Client: My target is the BRCT domain of DNA ligase from Corynebacterium urealyticum, and my binder is a nanobody.

Target sequence: IQADLLAGLSIVVTGTLEDFDRSSAKEAIESRGGKATGSVSKKTDYLVAGAKAGSKLTKAEELGIPVLDEAGFHKLLSEGPGKGDAEED

Starting nanobody: QWQLVESGGGLVQAGGSLRLSCTASGFSSDNRHEGWYRQTAGNEREWVAFILGGGNTFYADSVKGRFTISRDNAKNTVYLQMNSLKPEDTAVYYCATRLLYGDDRRFYWGQGTPVTVSS

Where is the site?

Consultant: It spans the target's helical L57 and E61, a loop from G64 to D69, the following helix, strand residue Y46 and an acidic tail. All structures and binding effects here are computed predictions, not measurements. Numbering is sequential along each chain rather than by an antibody scheme, and mutations are always in the binder.

Client: Would S28R, R105F and R106K together tighten or loosen the grip on the target?

Consultant: Loosen it, the prediction says. In CDR3, R105 hydrogen-bonds to the target's D45 backbone and rests against P66, while binder S28 and R106 skim the tail. Phenylalanine cannot make that bond, but the candidate has no reliable pose and the blame cannot be apportioned.

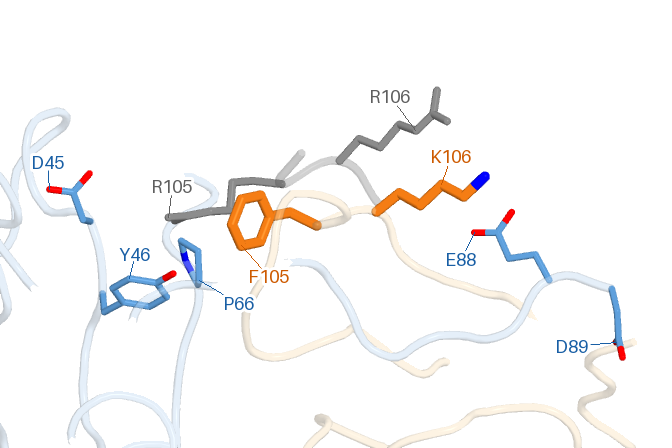
R105F and R106K near target D45, Y46, P66 and E88, with old side chains gray, new ones orange and target residues blue. Throughout, dashed lines are the polar contacts of just the one model drawn; the text counts only contacts that most of the models share.

Client: Does F58R reduce binding?

Consultant: Yes, it reduces predicted binding. F58 in CDR2 lies against target A49 and L57, and with arginine no convincing complex emerges. A charged group probably suits that nonpolar patch poorly.

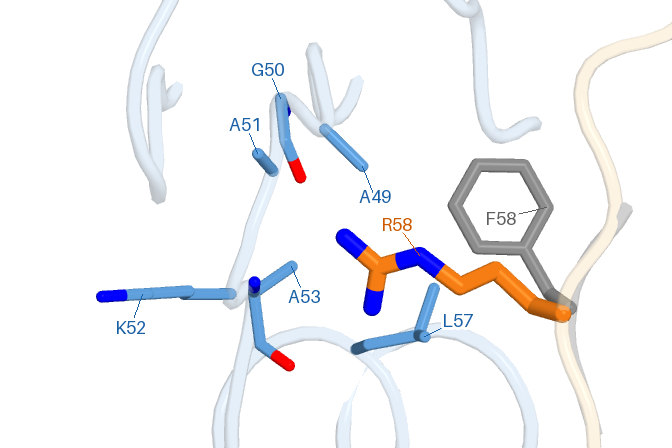
F58R laid onto the earlier pose, near target A49, A53 and L57.

Client: What happens when the binder carries S28G?

Consultant: Binding is expected to deteriorate. S28 in CDR1 only grazes target D85 and A86, so contacts don't explain why the placement becomes uncertain. Glycine may make the loop too flexible.

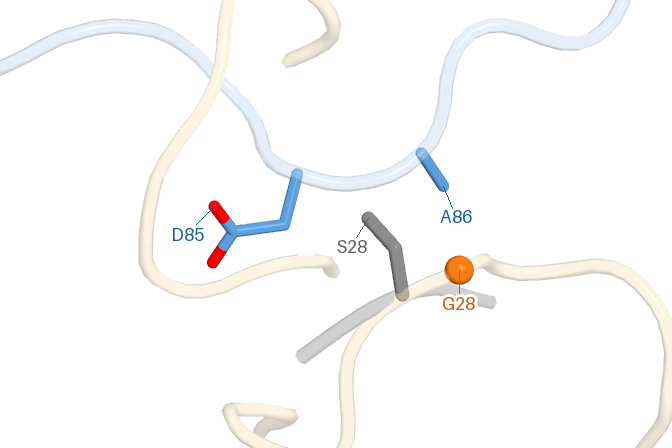
S28G laid onto the earlier pose, beside target D85 and A86.

Client: Does N56D undermine what the working design already does well?

Consultant: Yes, in the prediction it does. N56 in CDR2 sits against target D69. Aspartate would put two negative charges together, which may be why this candidate finds no clear binding position.

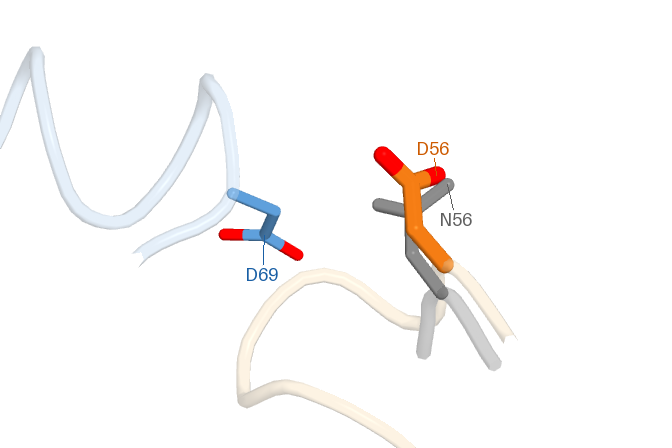
N56D beside target D69.

Client: What's the binding outcome of H33K?

Consultant: No meaningful predicted shift. H33 in CDR1 hardly reaches target E61, whereas lysine forms a salt bridge with it. The cost of taking those charges out of water may cancel the gain. The mutation is not kept.

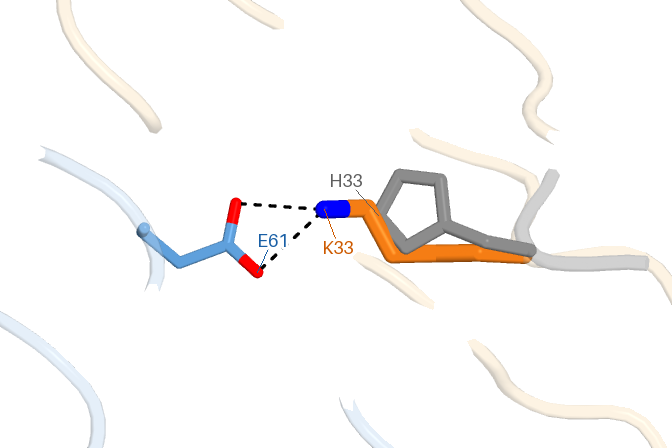
H33K beside target E61.

Client: Do G26Y, N31L and R98K make this a weaker binder?

Consultant: Yes, weaker as modelled, with no dependable pose. In CDR1, G26 brushes target E88, and N31 brushes K75 and D85. R98 in CDR3 hydrogen-bonds to the target's G64 backbone and leans on P66. Lysine may not reproduce that fit, though any of these mutations could be responsible.

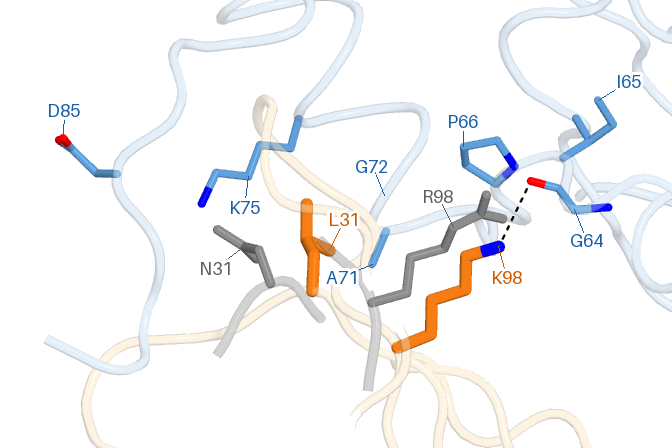
R98K and N31L with target G64, P66, K75 and D85.

Client: Would R106Y alone tighten or loosen the grip?

Consultant: Loosen it, by prediction. R106 has only marginal contact with target E88, yet the tyrosine candidate cannot be placed reliably. Arginine's positive charge may attract the acidic tail even without close contact.

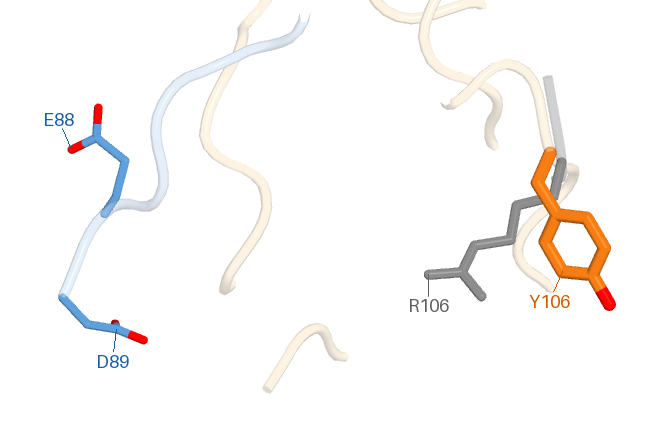
R106Y near target E88 and D89.

Client: Does Y108R reduce binding?

Consultant: Yes, computed binding falls. Y108 in CDR3 lies at the fringe of target A86 and E88, and those faint contacts don't explain why the pose becomes doubtful. Adding positive charge near the tail is apparently no guarantee of a gain.

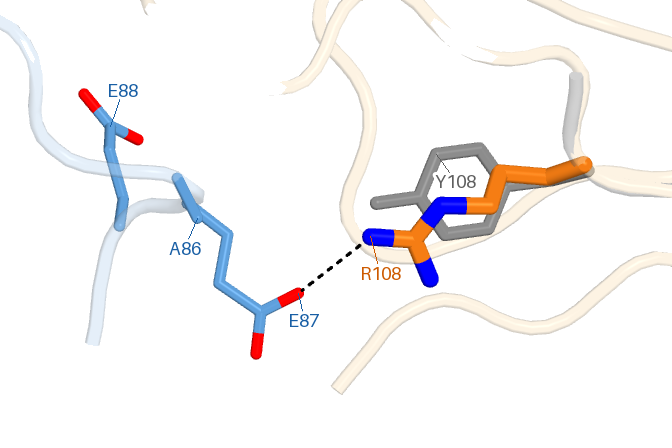
Y108R near target A86, E87 and E88.

Client: What happens with N56H, R98I and Y101S?

Consultant: Predicted binding deteriorates, and the arrangement is unresolved. Y101 in CDR3 nestles against target L68, K75 and L76 and hydrogen-bonds to the G72 backbone. Serine is probably too small to cover that surface, but the contacts of N56 with target D69 and of R98 with target G64 are also at risk.

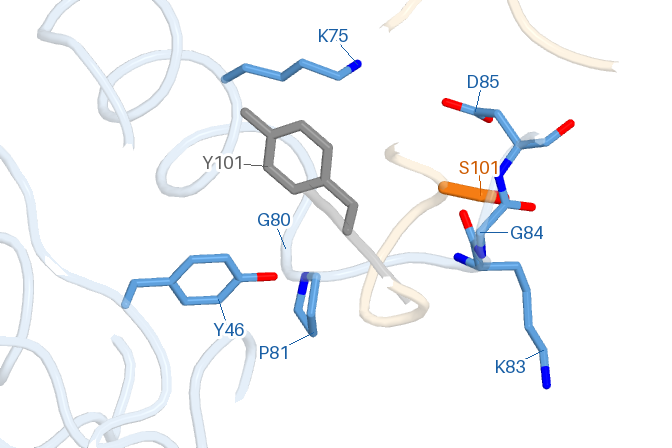
Y101S laid onto the earlier pose, near target Y46, K75 and P81.

Client: Do R98Y, Y101D and R106H undermine the working design?

Consultant: Yes, they are predicted to, leaving no trustworthy pose. They remove the arginines facing target G64 and E88 and put a carboxylate where a ring meets target L68 and L76. Each is a plausible cost, and none is isolated here.

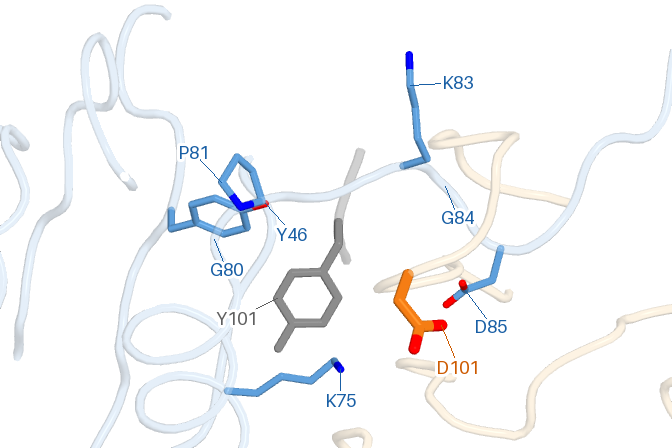
Y101D laid onto the earlier pose, near target Y46, K75 and P81.

Client: What's the outcome of S29D?

Consultant: A reduction in expected binding. S29 in CDR1 touches and hydrogen-bonds to target D85. Aspartate replaces a hydrogen-bond donor with a like charge, and repulsion could explain why the complex is no longer well defined.

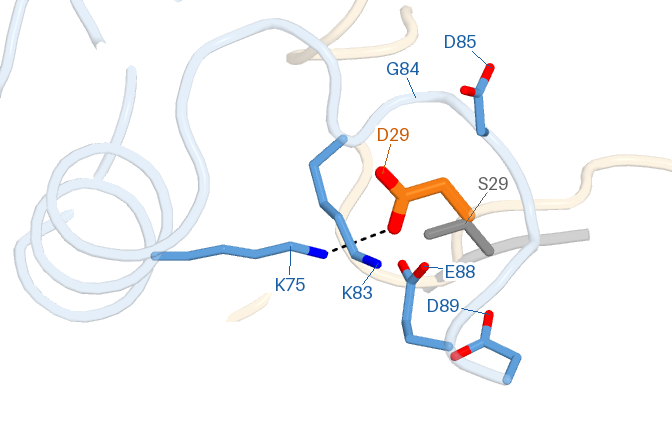
S29D near target K75, K83, D85 and E88.

Client: Does N31R make it a weaker binder?

Consultant: Yes, weaker in the prediction. N31 makes only glancing contact with target K75 and D85, and arginine yields no settled pose. Repulsion from K75 might outweigh attraction to D85, but the contacts cannot establish that.

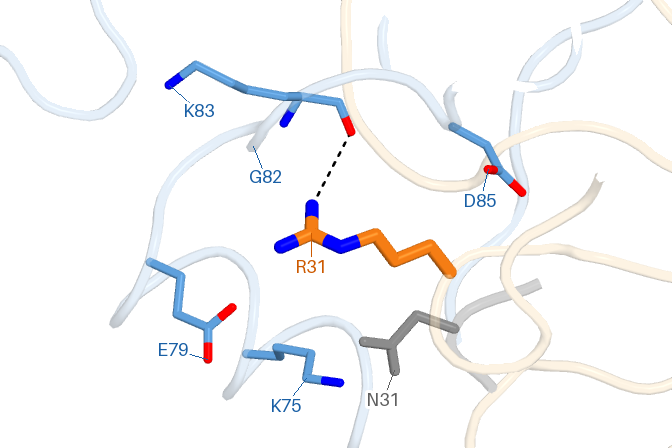
N31R near target K75, E79, K83 and D85.

Client: Would L100M tighten or loosen the grip?

Consultant: Loosen it, as computed. L100 in CDR3 hydrogen-bonds through its backbone to target Y46 and presses its side chain against L68. Methionine is also hydrophobic, yet leaves the docking uncertain, so leucine's branched shape may matter. The working design is still the starting sequence.

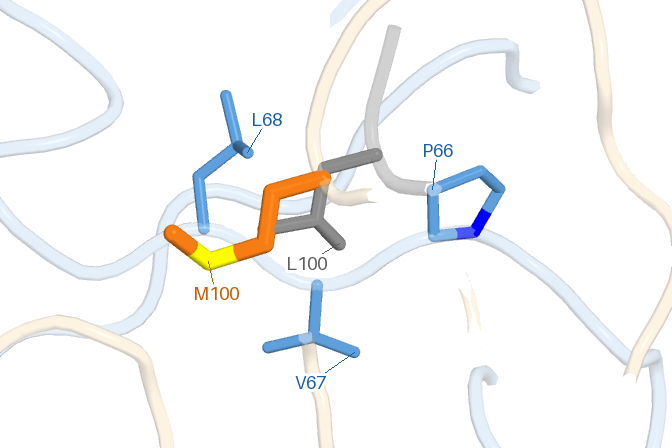
L100M beside target P66, V67 and L68.

Client: Does N31W reduce binding?

Consultant: No, it increases predicted binding. Where asparagine scarcely meets target K75 and D85, tryptophan lies against A71, G72 and K75 on the helix. Small alanine and glycine probably leave room for a broad, flat ring, which can also cover the lysine's hydrocarbon stem. Arginine and leucine offer no such ring. N31W enters the working design.

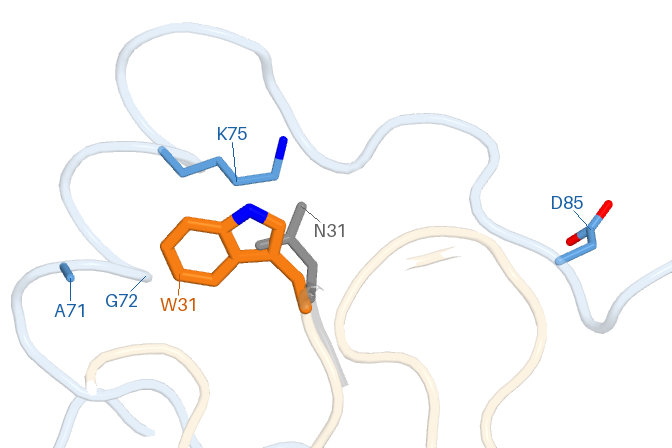
N31W with target A71, G72, K75 and D85.

Client: What happens when that design also carries L52G, Y101F and G102S?

Consultant: Predicted binding improves greatly. In CDR2, L52G gives up packing against target V67, L68 and D69, retaining just a light touch on D69. F101 loses tyrosine's hydrogen bond to the target's G72 backbone but packs there instead, and still meets L68, K75, L76 and P81. G102S exchanges a backbone bond with target P81 for packing and a hydrogen bond at the G84 backbone.

Elsewhere, binder F27, F58 and D104 gain contacts with target E87, D69 and A86 respectively, while binder F50 leaves target E61. That suggests the loops resettle, and no single mutation can take the credit. All three are carried forward.

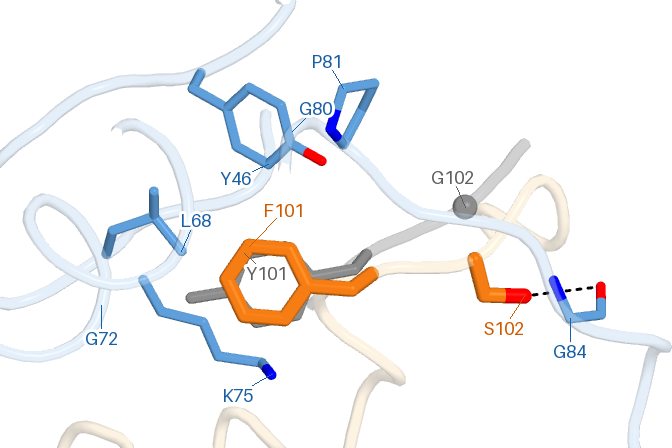
Y101F and G102S with target L68, G72, K75, P81 and G84.

Client: Do L99V, L100E and R106Y undermine what the working design now does well?

Consultant: Yes, severely, according to the prediction, and no credible pose remains. Beforehand, L99 rests on target E87, L100 on target L68, and R106 hydrogen-bonds to the target's E87 backbone. Glutamate probably suits the nonpolar contact badly, and R106Y is unfavorable alone in the starting design, but their shares here are unknown.

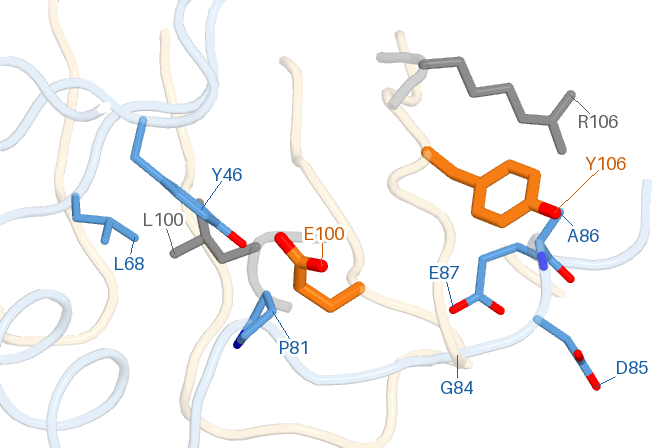
L100E and R106Y laid onto the earlier pose, near target Y46, L68 and E87.

Client: What's the binding outcome of D103R?

Consultant: No meaningful shift is predicted. D103 in CDR3 skirts target G82, K83 and G84, and arginine stays similarly peripheral, which may be why the charge reversal is tolerated. Binder R106 loses its bond to the target's E87 backbone. The working design keeps D103.

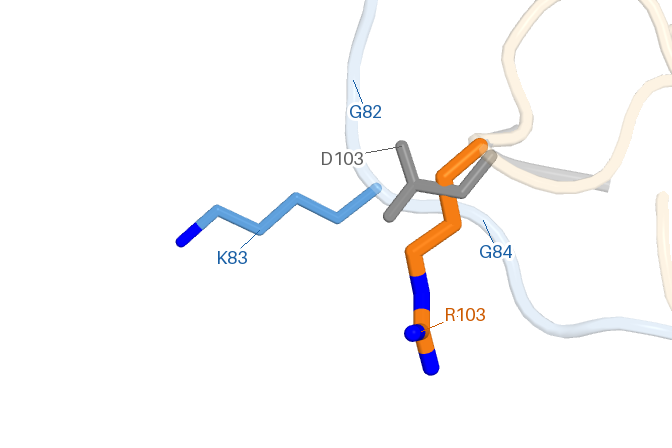
D103R near target G82, K83 and G84.

Client: Does H33N make it a weaker binder?

Consultant: No, a stronger one, as modelled. In the working design, H33 hydrogen-bonds to target E61, whereas asparagine bonds to the V67 backbone. Binder F50 regains target E61, while binder D104 and R106 lose their contacts with target A86 and E87. Since lysine's salt bridge brings no gain in the starting design, a short amide reaching the backbone may fit this spot better. H33N is kept.

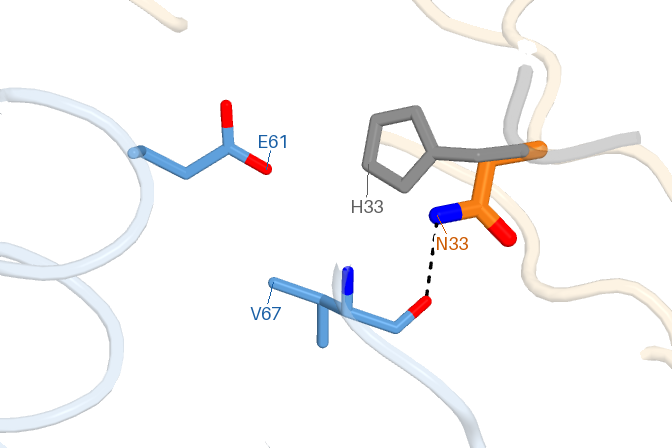
H33N with target E61 and V67.

Client: Would R105L, R106L and Y108A tighten or loosen the grip?

Consultant: Loosen it sharply, in the prediction. R105 now hydrogen-bonds to target Y46 and lies against Y46 and P66, R106 forms a salt bridge with target E88, and Y108 only skims the tail. The candidate has no well-supported pose. Leucines cannot supply those polar bonds, a likely cost, although the mutations are not separated.

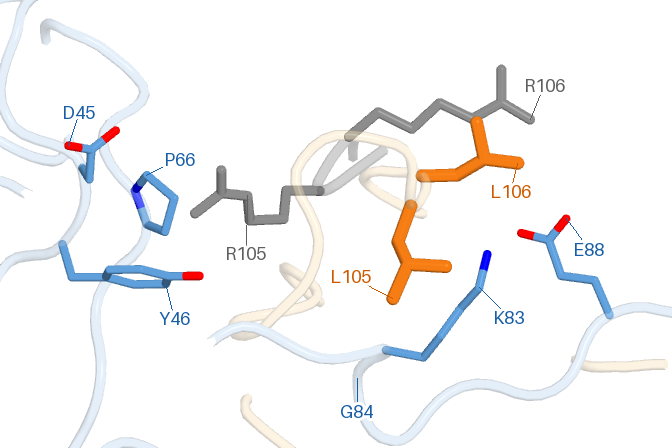
R105L and R106L near target D45, Y46, P66 and E88.

Client: Which design comes out best overall?

Consultant: The one carrying N31W, H33N, L52G, Y101F and G102S. It is predicted to bind far better than the start, with a confidently modelled interface.

Final sequence: QWQLVESGGGLVQAGGSLRLSCTASGFSSDWRNEGWYRQTAGNEREWVAFIGGGGNTFYADSVKGRFTISRDNAKNTVYLQMNSLKPEDTAVYYCATRLLFSDDRRFYWGQGTPVTVSS

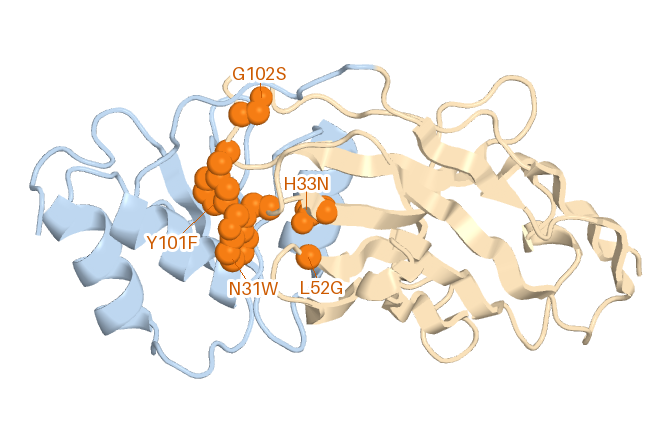
The final complex, with the target pale blue, the binder pale orange and side chains that differ from the start as orange spheres.

Client: So what does this target want from a binder?

Consultant: The predictions favor aromatic rings on its nonpolar surfaces: W31 on the target helix at A71, G72 and K75, F101 against target L68 and L76, and W47, F50 and F58 around target L57. Branched L100 also suits target L68.

Around that core, they favor neutral hydrogen-bonding partners: N33 for the target's V67 backbone, Y37 for target E61, and the binder backbone from G54 to N56 for target D69. Arginine is favored at particular places, with binder R98, R105 and R106 reaching target G64, Y46 and E88 respectively. G52, F101 and S102 are supported only as a set, and R98 and R105 change only alongside other mutations.

They argue against aspartate at binder positions 29 and 56, opposite target acids, against arginine at 31, 58 or 108, and against glycine at 28. They also favor leaving L100 and R106 in place, since a single substitution at either lowers predicted binding.